The target is a lipocalin-like domain-containing protein.

Target sequence: MKVLLSLFFTFVVISAYSQNIAIEGTYEFKLATSNAVIEDILILNADGTFTFHEYDKHEGGVPPERNTFGKGKWKLENQIVTFLVSESDIVEKYTLDFNNSKARFIVKSPRDKSDKVVPTSLKFFKSDVFWIVKRNFIKK

Starting nanobody (VHH), numbered sequentially along the chain: QVQLQESGGGLVQPGGSLRLSCAASGDVRRIKEVGWYRQSPGKQRELVATIIIGVVGNHVYSVKGRFTISRENAKNAWYLQMNSLKPEDTGVYYCHARDFLLGDSWGQGTQVTVSS

Predicted starting complex, target first:
């Protein structure tokens, strides 16, 4: 009886932990043109925090290179990630405010046995920061 | 493409004020960043002030709090309020827009001359 209950509890914990590991991690968006580069890094941490870094470089720009940072918290509900940014998260270099932005968590179904490649990703579909919308951040 | 037109430049005495305006037309929905640059005689163009959508706070450079940038989304316009003007502020001022794919658009420039 006690051993069976211990195994059941362990199984439940492993399942919950596996779900969090499946989404948490480093996600990247890249765009390159003939004279410009954008590199975005979005990190979802296990403690429910996130960081965001955009590097951009533009030939002939002033400044030619720029770094923009954001941070806050994230929540996953029904394959939708909601980003939460409070006033205390806007501090020092962290000036980007994604509050209430939403991204869809995209992952290949475990039941899909085809050779189709479905990268794990986060695709923004709602934000007051309109330029993040439709960006697809691929998990590294 | 985005087209930009500056206005509000001119001759002003030291200590005076000017307000520059930039009006944007064309594909304005793509604009991520707006700003003002200036070019003094014999120098390279330098960033004066910028507003980036989603970034809290205006970014004003090199003028020690004398200039303020603002944006009026309904009119697709942004402004540079220049106070306590000094002779070293003399130059051609360019409005600037950058779209979310890093494409730049520039105005033709407006002359600001600060002299007694």
């Amino acid at each position: 009886m006690k051993v069976l209950l211990s195994l059941f509890f362990t199984f439940v914990v492993i399942s919950a932990y596996s779900q969090n590991i499946a989404i948490e991690g480093t996600y990247e968006f890249k765009l390159a043109t003939s004279n410009a580069v954008i590199e975005d890094i979005l990190i979802l941490n296990a403690d429910g925090t996130f960081t965001f870094h955009e590097y951009d470089k533009h030939e002939g720009g002033v400044p030619p290179e720029r770094n923009t940072f954001g941070k806050g918290k994230w929540k996953l509900e029904n394959q939708i990630v909601t980003f939460l940014v409070s006033e205390s998260d806007i501090v020092e270099k962290y000036t980007l405010d994604f509050n209430n932005s939403k991204a869809r968590f995209i992952v290949k179904s475990p039941r899909d046995k085809s050779d189709k490649v479905v990268p794990t990703s986060l695709k923004f579909f709602k934000s007051d920061v309109f330029w993040i919308v439709k960006r697809n951040f691929i998990k590294k | 493409q985005v087209q930009l037109q500056e206005s509000g430049g001119g001759l002003v005495q030291p200590g005076g004020s000017l307000r520059l305006s930039c009006a944007a037309s064309g594909d304005v929905r793509r604009i991520k960043e707006v700003g003002w640059y200036r070019q003094s005689p014999g120098k390279q163009r330098e960033l004066v002030a910028t507003i980036i959508i989603g970034v809290v706070g205006n970014h004003v450079y090199s003028v020690k709090g004398r200039f303020t940038i603002s944006r009026e989304n309904a009119k697709n316009a942004w402004y540079l309020q220049m106070n306590s003007l000094k002779p070293e502020d003399t130059g051609v001022y360019y409005c600037h827009a950058r779209d979310f794919l890093l494409g730049d658009s520039w105005g033709q420039g407006t002359q600001v001359t600060v002299s007694s």

All structures and binding changes described here are computational predictions, not experimental observations.

Predicted affinity for the I53->V/G54->A variant falls sharply relative to the starting design, which remains the incumbent. In the binder's CDR2, I53 rests against target F130 and W131, while G54 forms a backbone hydrogen bond with target D97. The variant has no reliable pose, so lost packing and crowding by the new methyl group are only possibilities.

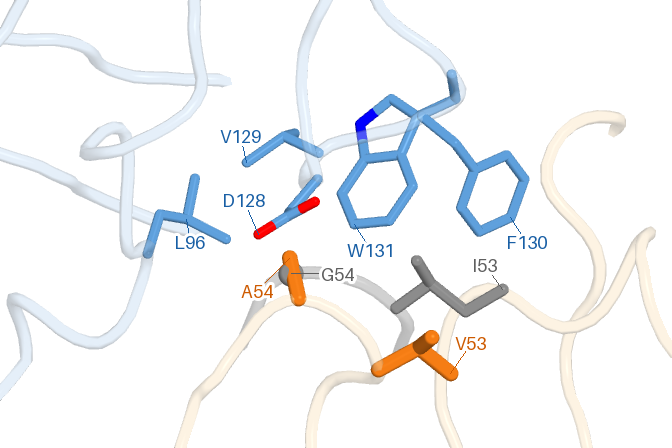
G54->A/I53->V near target L96, F130 and W131, with old side chains gray, new ones orange and target residues blue. Dashes in these pictures mark polar contacts in a single prediction; the text follows the consensus of the predictions, so the two can differ.

Carrying G54->I/L101->I, the nanobody is probably a far weaker binder than the incumbent, as modelled. Binder L101, in CDR3, only grazes target L31 and T33. Suspicion therefore falls on replacing the flexible glycine, although the variant cannot be placed with confidence.

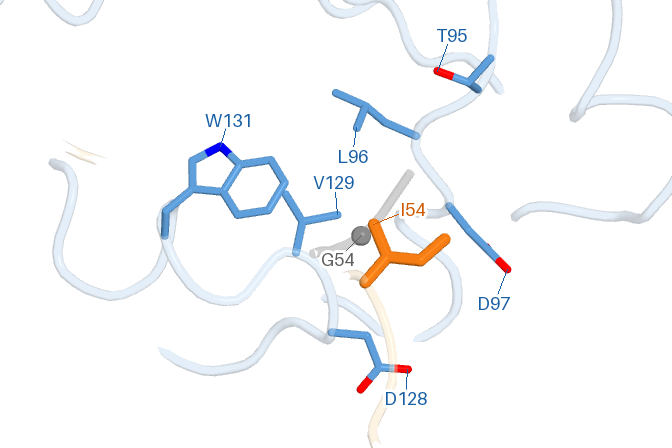
G54->I near target T95, L96 and D97.

One would expect K32->G/G54->K to bind much more weakly than the incumbent. Binder K32, in CDR1, forms a salt bridge with target E54 and lies against target W131, roles glycine cannot fill. No dependable pose emerges, and either mutation could be responsible.

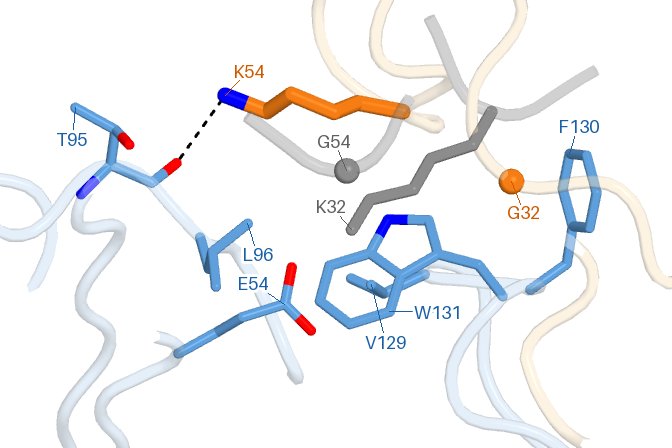
K32->G/G54->K with target E54, T95 and W131.

With V55->P/L102->Q in place, the binder is predicted to fall far short of the incumbent. Originally, binder V55 touches target T95, and binder L102 covers target A36, I38 and D56. Proline may distort CDR2, and glutamine may suit that partly nonpolar patch poorly, but the new geometry is uncertain.

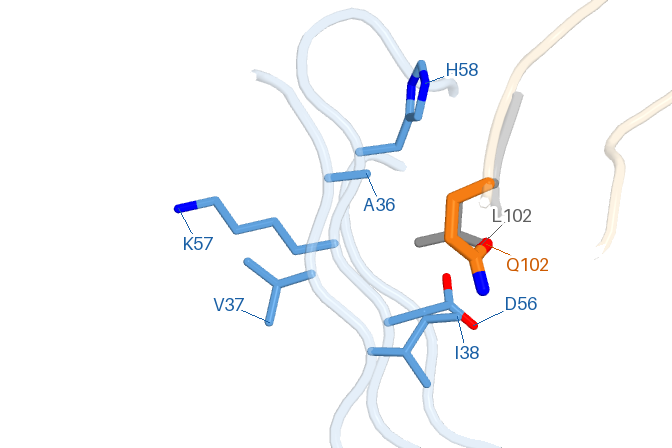
L102->Q, laid onto the incumbent's pose, beside target A36, I38, D56 and H58.

Owing to I31->L/D104->S, the modelled complex strengthens, and this variant becomes the incumbent. Binder residue 31 stays peripheral, now brushing target W131 as well as F130. Serine gives up the hydrogen bond from binder D104 to target H58 and finds no stable partner. Elsewhere, binder K32 gains a salt bridge to target D56 while nearing the like-charged target R66, and framework L47 replaces Y37 against target V62. The added bridge may help, but neither mutation can be credited alone.

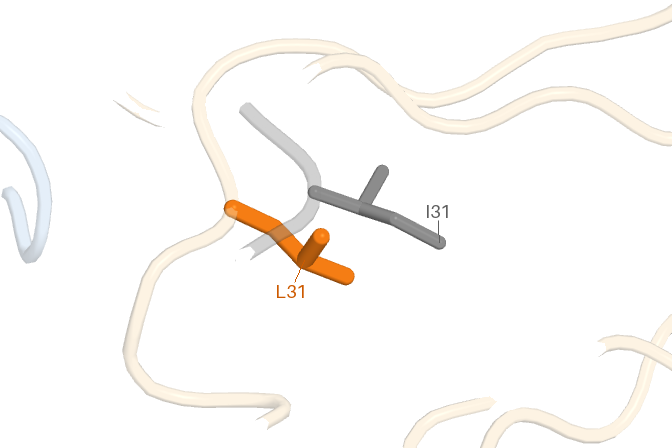
I31->L, with no target residue close enough to draw.

Predicted affinity for G54->W/R98->H drops steeply. Binder R98 lies against target H58 and hydrogen-bonds to it. Histidine may be too short for this role and tryptophan too bulky for the glycine's place, though there is no trustworthy pose to check.

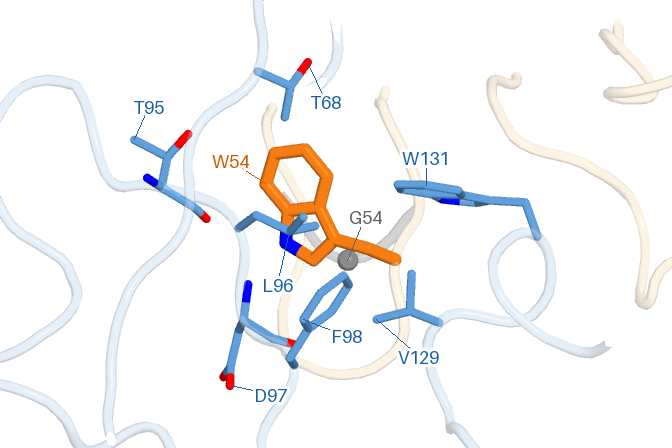
G54->W, laid onto the incumbent's pose, among target T95, L96, D97 and W131.

Carrying I52->Y/I53->T, the nanobody is predicted to be a weaker binder than the incumbent. Binder I52 leans on target R66, whereas tyrosine only skims the target. Threonine keeps the backbone bond to target W131 and adds packing there and on F130. However, the pose shifts, and binder F100 loses its backbone bond to target R135, so the rearrangement may cost more than it returns.

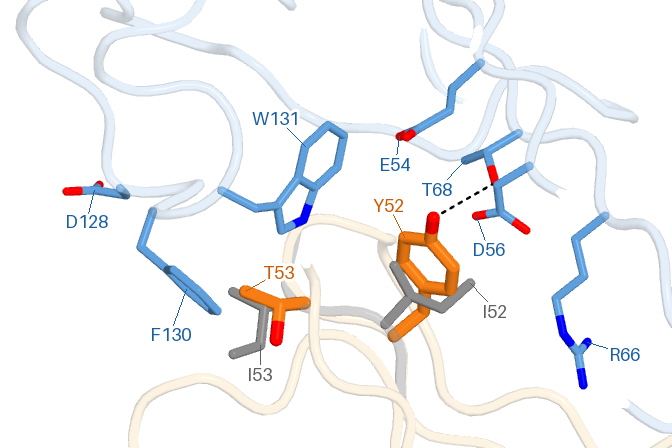
I53->T/I52->Y near target R66, F130 and W131.

One would expect R98->Y to bind more tightly than the incumbent, and it is carried forward. Tyrosine still lies against target H58, but hydrogen-bonds to target D56 instead and also contacts G61 and R66. A neutral ring with a hydroxyl plausibly suits this mixed-charge surface better than a cation. As the pose adjusts, binder K32 gains packing on target R66 and a hydrogen bond to target T68, and binder Y37 returns to target V62.

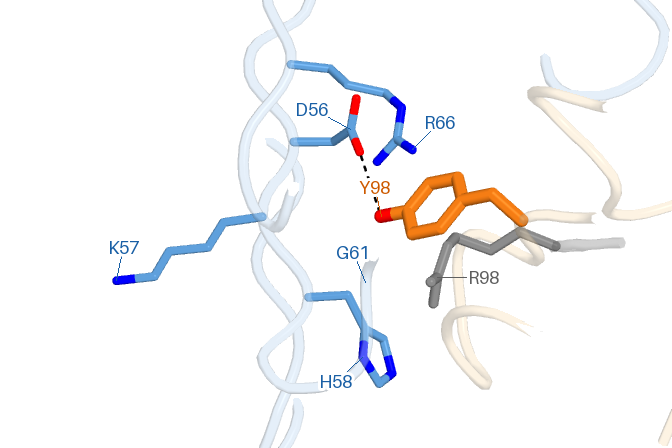
R98->Y among target D56, H58, G61 and R66.

With E33->W/Y98->W in place, the binder badly underperforms the incumbent in the predictions. Binder residue 33 exchanges its salt bridge to target R66 for packing on H58 and R66. Binder W98 touches target N35 and H58 but lacks tyrosine's bond to D56. Aromatic bulk seems a poor substitute for these polar pairings.

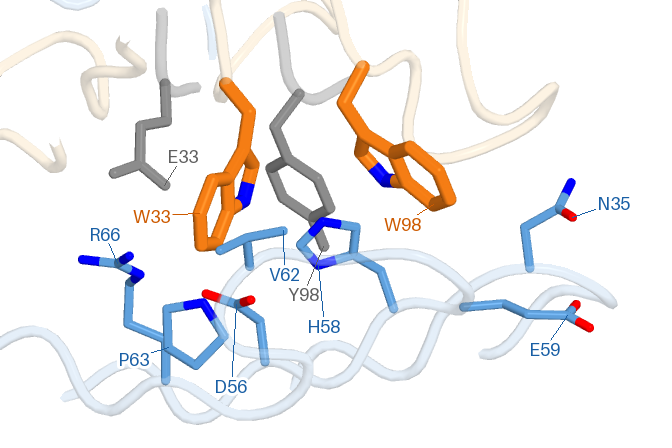
Y98->W/E33->W with target N35, D56, H58 and R66.

Owing to R30->G, the computed complex weakens greatly. Binder R30 has no persistent target partner and glycine merely brushes target W131, so direct contacts do not explain the result. Glycine may loosen CDR1, consistent with binder K32 losing its hold on target R66 and T68.

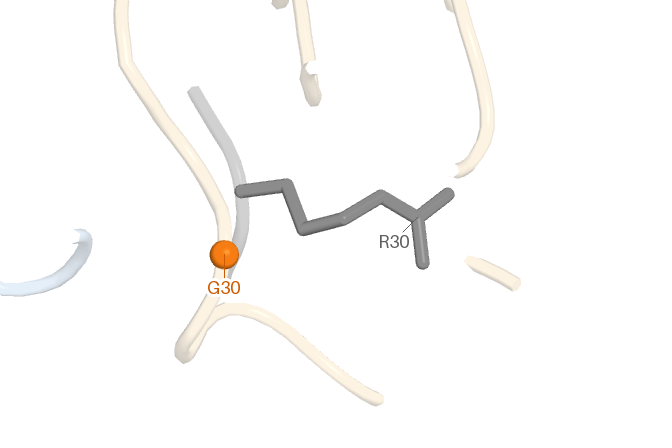
R30->G, with no target residue within drawing range.

Predicted affinity for G54->R/F100->Y goes down markedly. Arginine trades the backbone bond with target D97 for a bond to the T95 backbone and contact with L96. The binder's ring at 100 moves from target I38 to F130 while retaining W131. The pose shifts and binder I53 loses its backbone bond to target W131, suggesting that CDR2 is displaced.

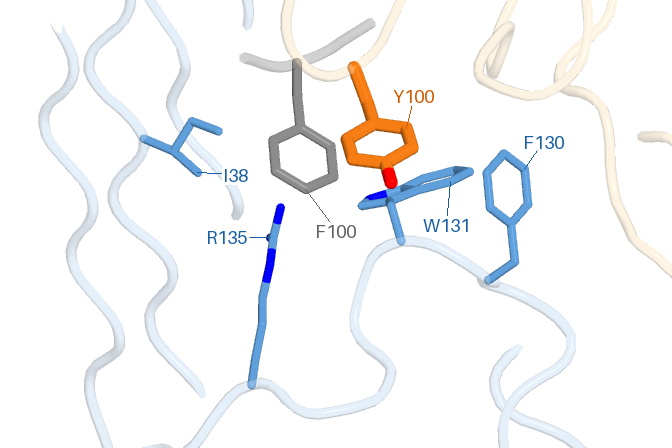
F100->Y near target I38, F130, W131 and R135.

Carrying L31->Y/Y98->I, the nanobody is expected to be a much weaker binder than the incumbent. Binder residue 31 still only grazes target W131. Isoleucine contacts target H58 and G60, but cannot supply the hydroxyl bond to D56 and no longer covers R66. These losses are the likelier cause, though the mutations are not separated.

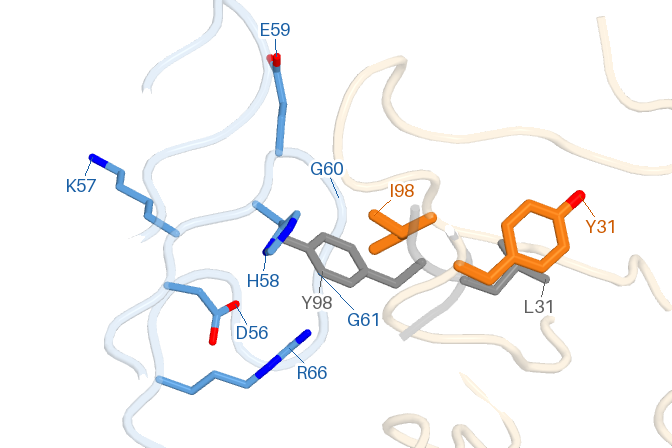
Y98->I/L31->Y with target D56, H58, G60 and R66.

One would expect K32->F/G103->R to bind far less tightly than the incumbent. Phenylalanine preserves contact with target W131 but forfeits lysine's salt bridges to target E54 and D56 and its bond to T68. Arginine loses the backbone bond that binder G103 makes to target H58. Both losses plausibly contribute.

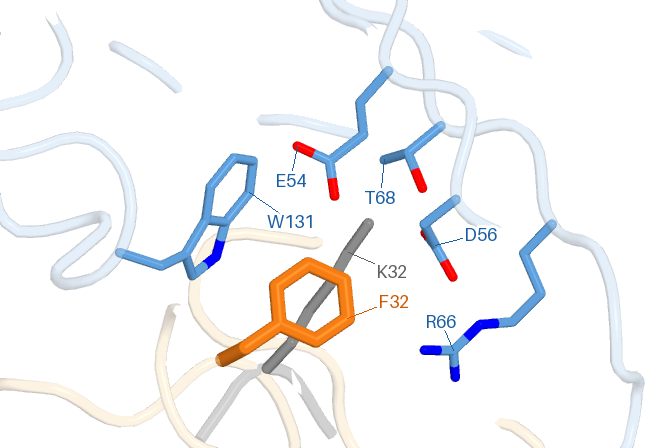
K32->F beside target E54, D56, T68 and W131.

With L31->Q/S104->R in place, predicted binding trails the incumbent's by a wide margin. Binder residue 31 remains marginal. In the incumbent, S104 now hydrogen-bonds with the backbone of target G60 and V62, whereas arginine bonds to target H58 in a shifted pose. A small residue probably fits this target loop better.

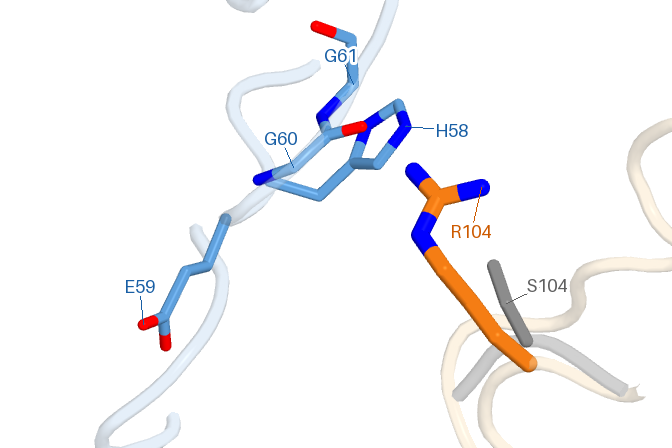
S104->R near target H58, G60 and G61, with the old binder laid onto the new pose.

Owing to V28->I/I52->S, the modelled complex strengthens, and both mutations are kept. Neither binder position steadily touches the target before or after, so the benefit is presumably indirect. Binder R29 and R30 now settle against target F130, and binder F100 reaches target E54, although some packing is lost, including that of binder I53 on F130.

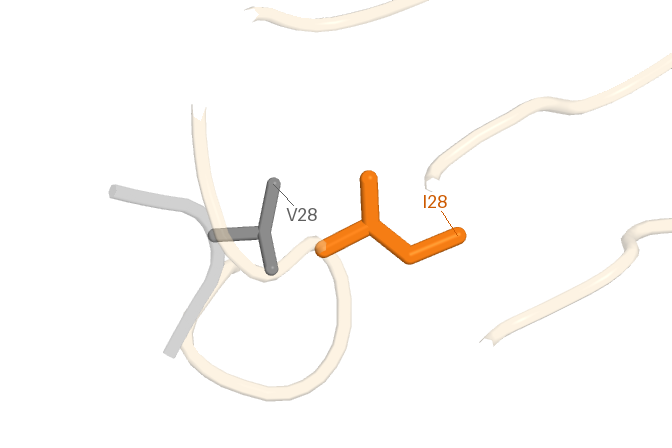
V28->I, with no target residue near enough to appear.

The best design overall carries V28->I/I31->L/I52->S/R98->Y/D104->S. It is predicted to bind far better than the starting nanobody, with a confidently modelled interface.

Final sequence: QVQLQESGGGLVQPGGSLRLSCAASGDIRRLKEVGWYRQSPGKQRELVATISIGVVGNHVYSVKGRFTISRENAKNAWYLQMNSLKPEDTGVYYCHAYDFLLGSSWGQGTQVTVSS

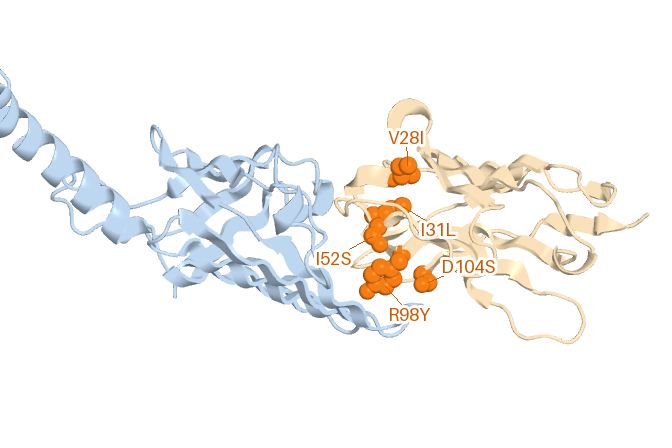
The final complex, with the target pale blue, the binder pale orange and side chains that differ from the start as orange spheres.

Against this target, the predictions favor complementary charges in CDR1: a lysine at 32 for target E54 and D56, and a glutamate at 33 for target R66. In CDR3 they favor tyrosine at 98, the only improvement traced to a single mutation, whose ring meets target H58 and R66 while it hydrogen-bonds to D56. Nonpolar binder residues I53 and F100 cover target W131, while V55 and V56 lie along target T95 and I90. Small residues are preferred where the backbones approach, with binder G54 at target D97, G103 at target H58, and S104 at target G60 and V62.

The predictions disfavor glycine at binder position 30. They also argue against enlarging binder residues 54, 103 or 104, removing the charges at 32 and 33, or replacing Y98, although that evidence comes from paired mutations.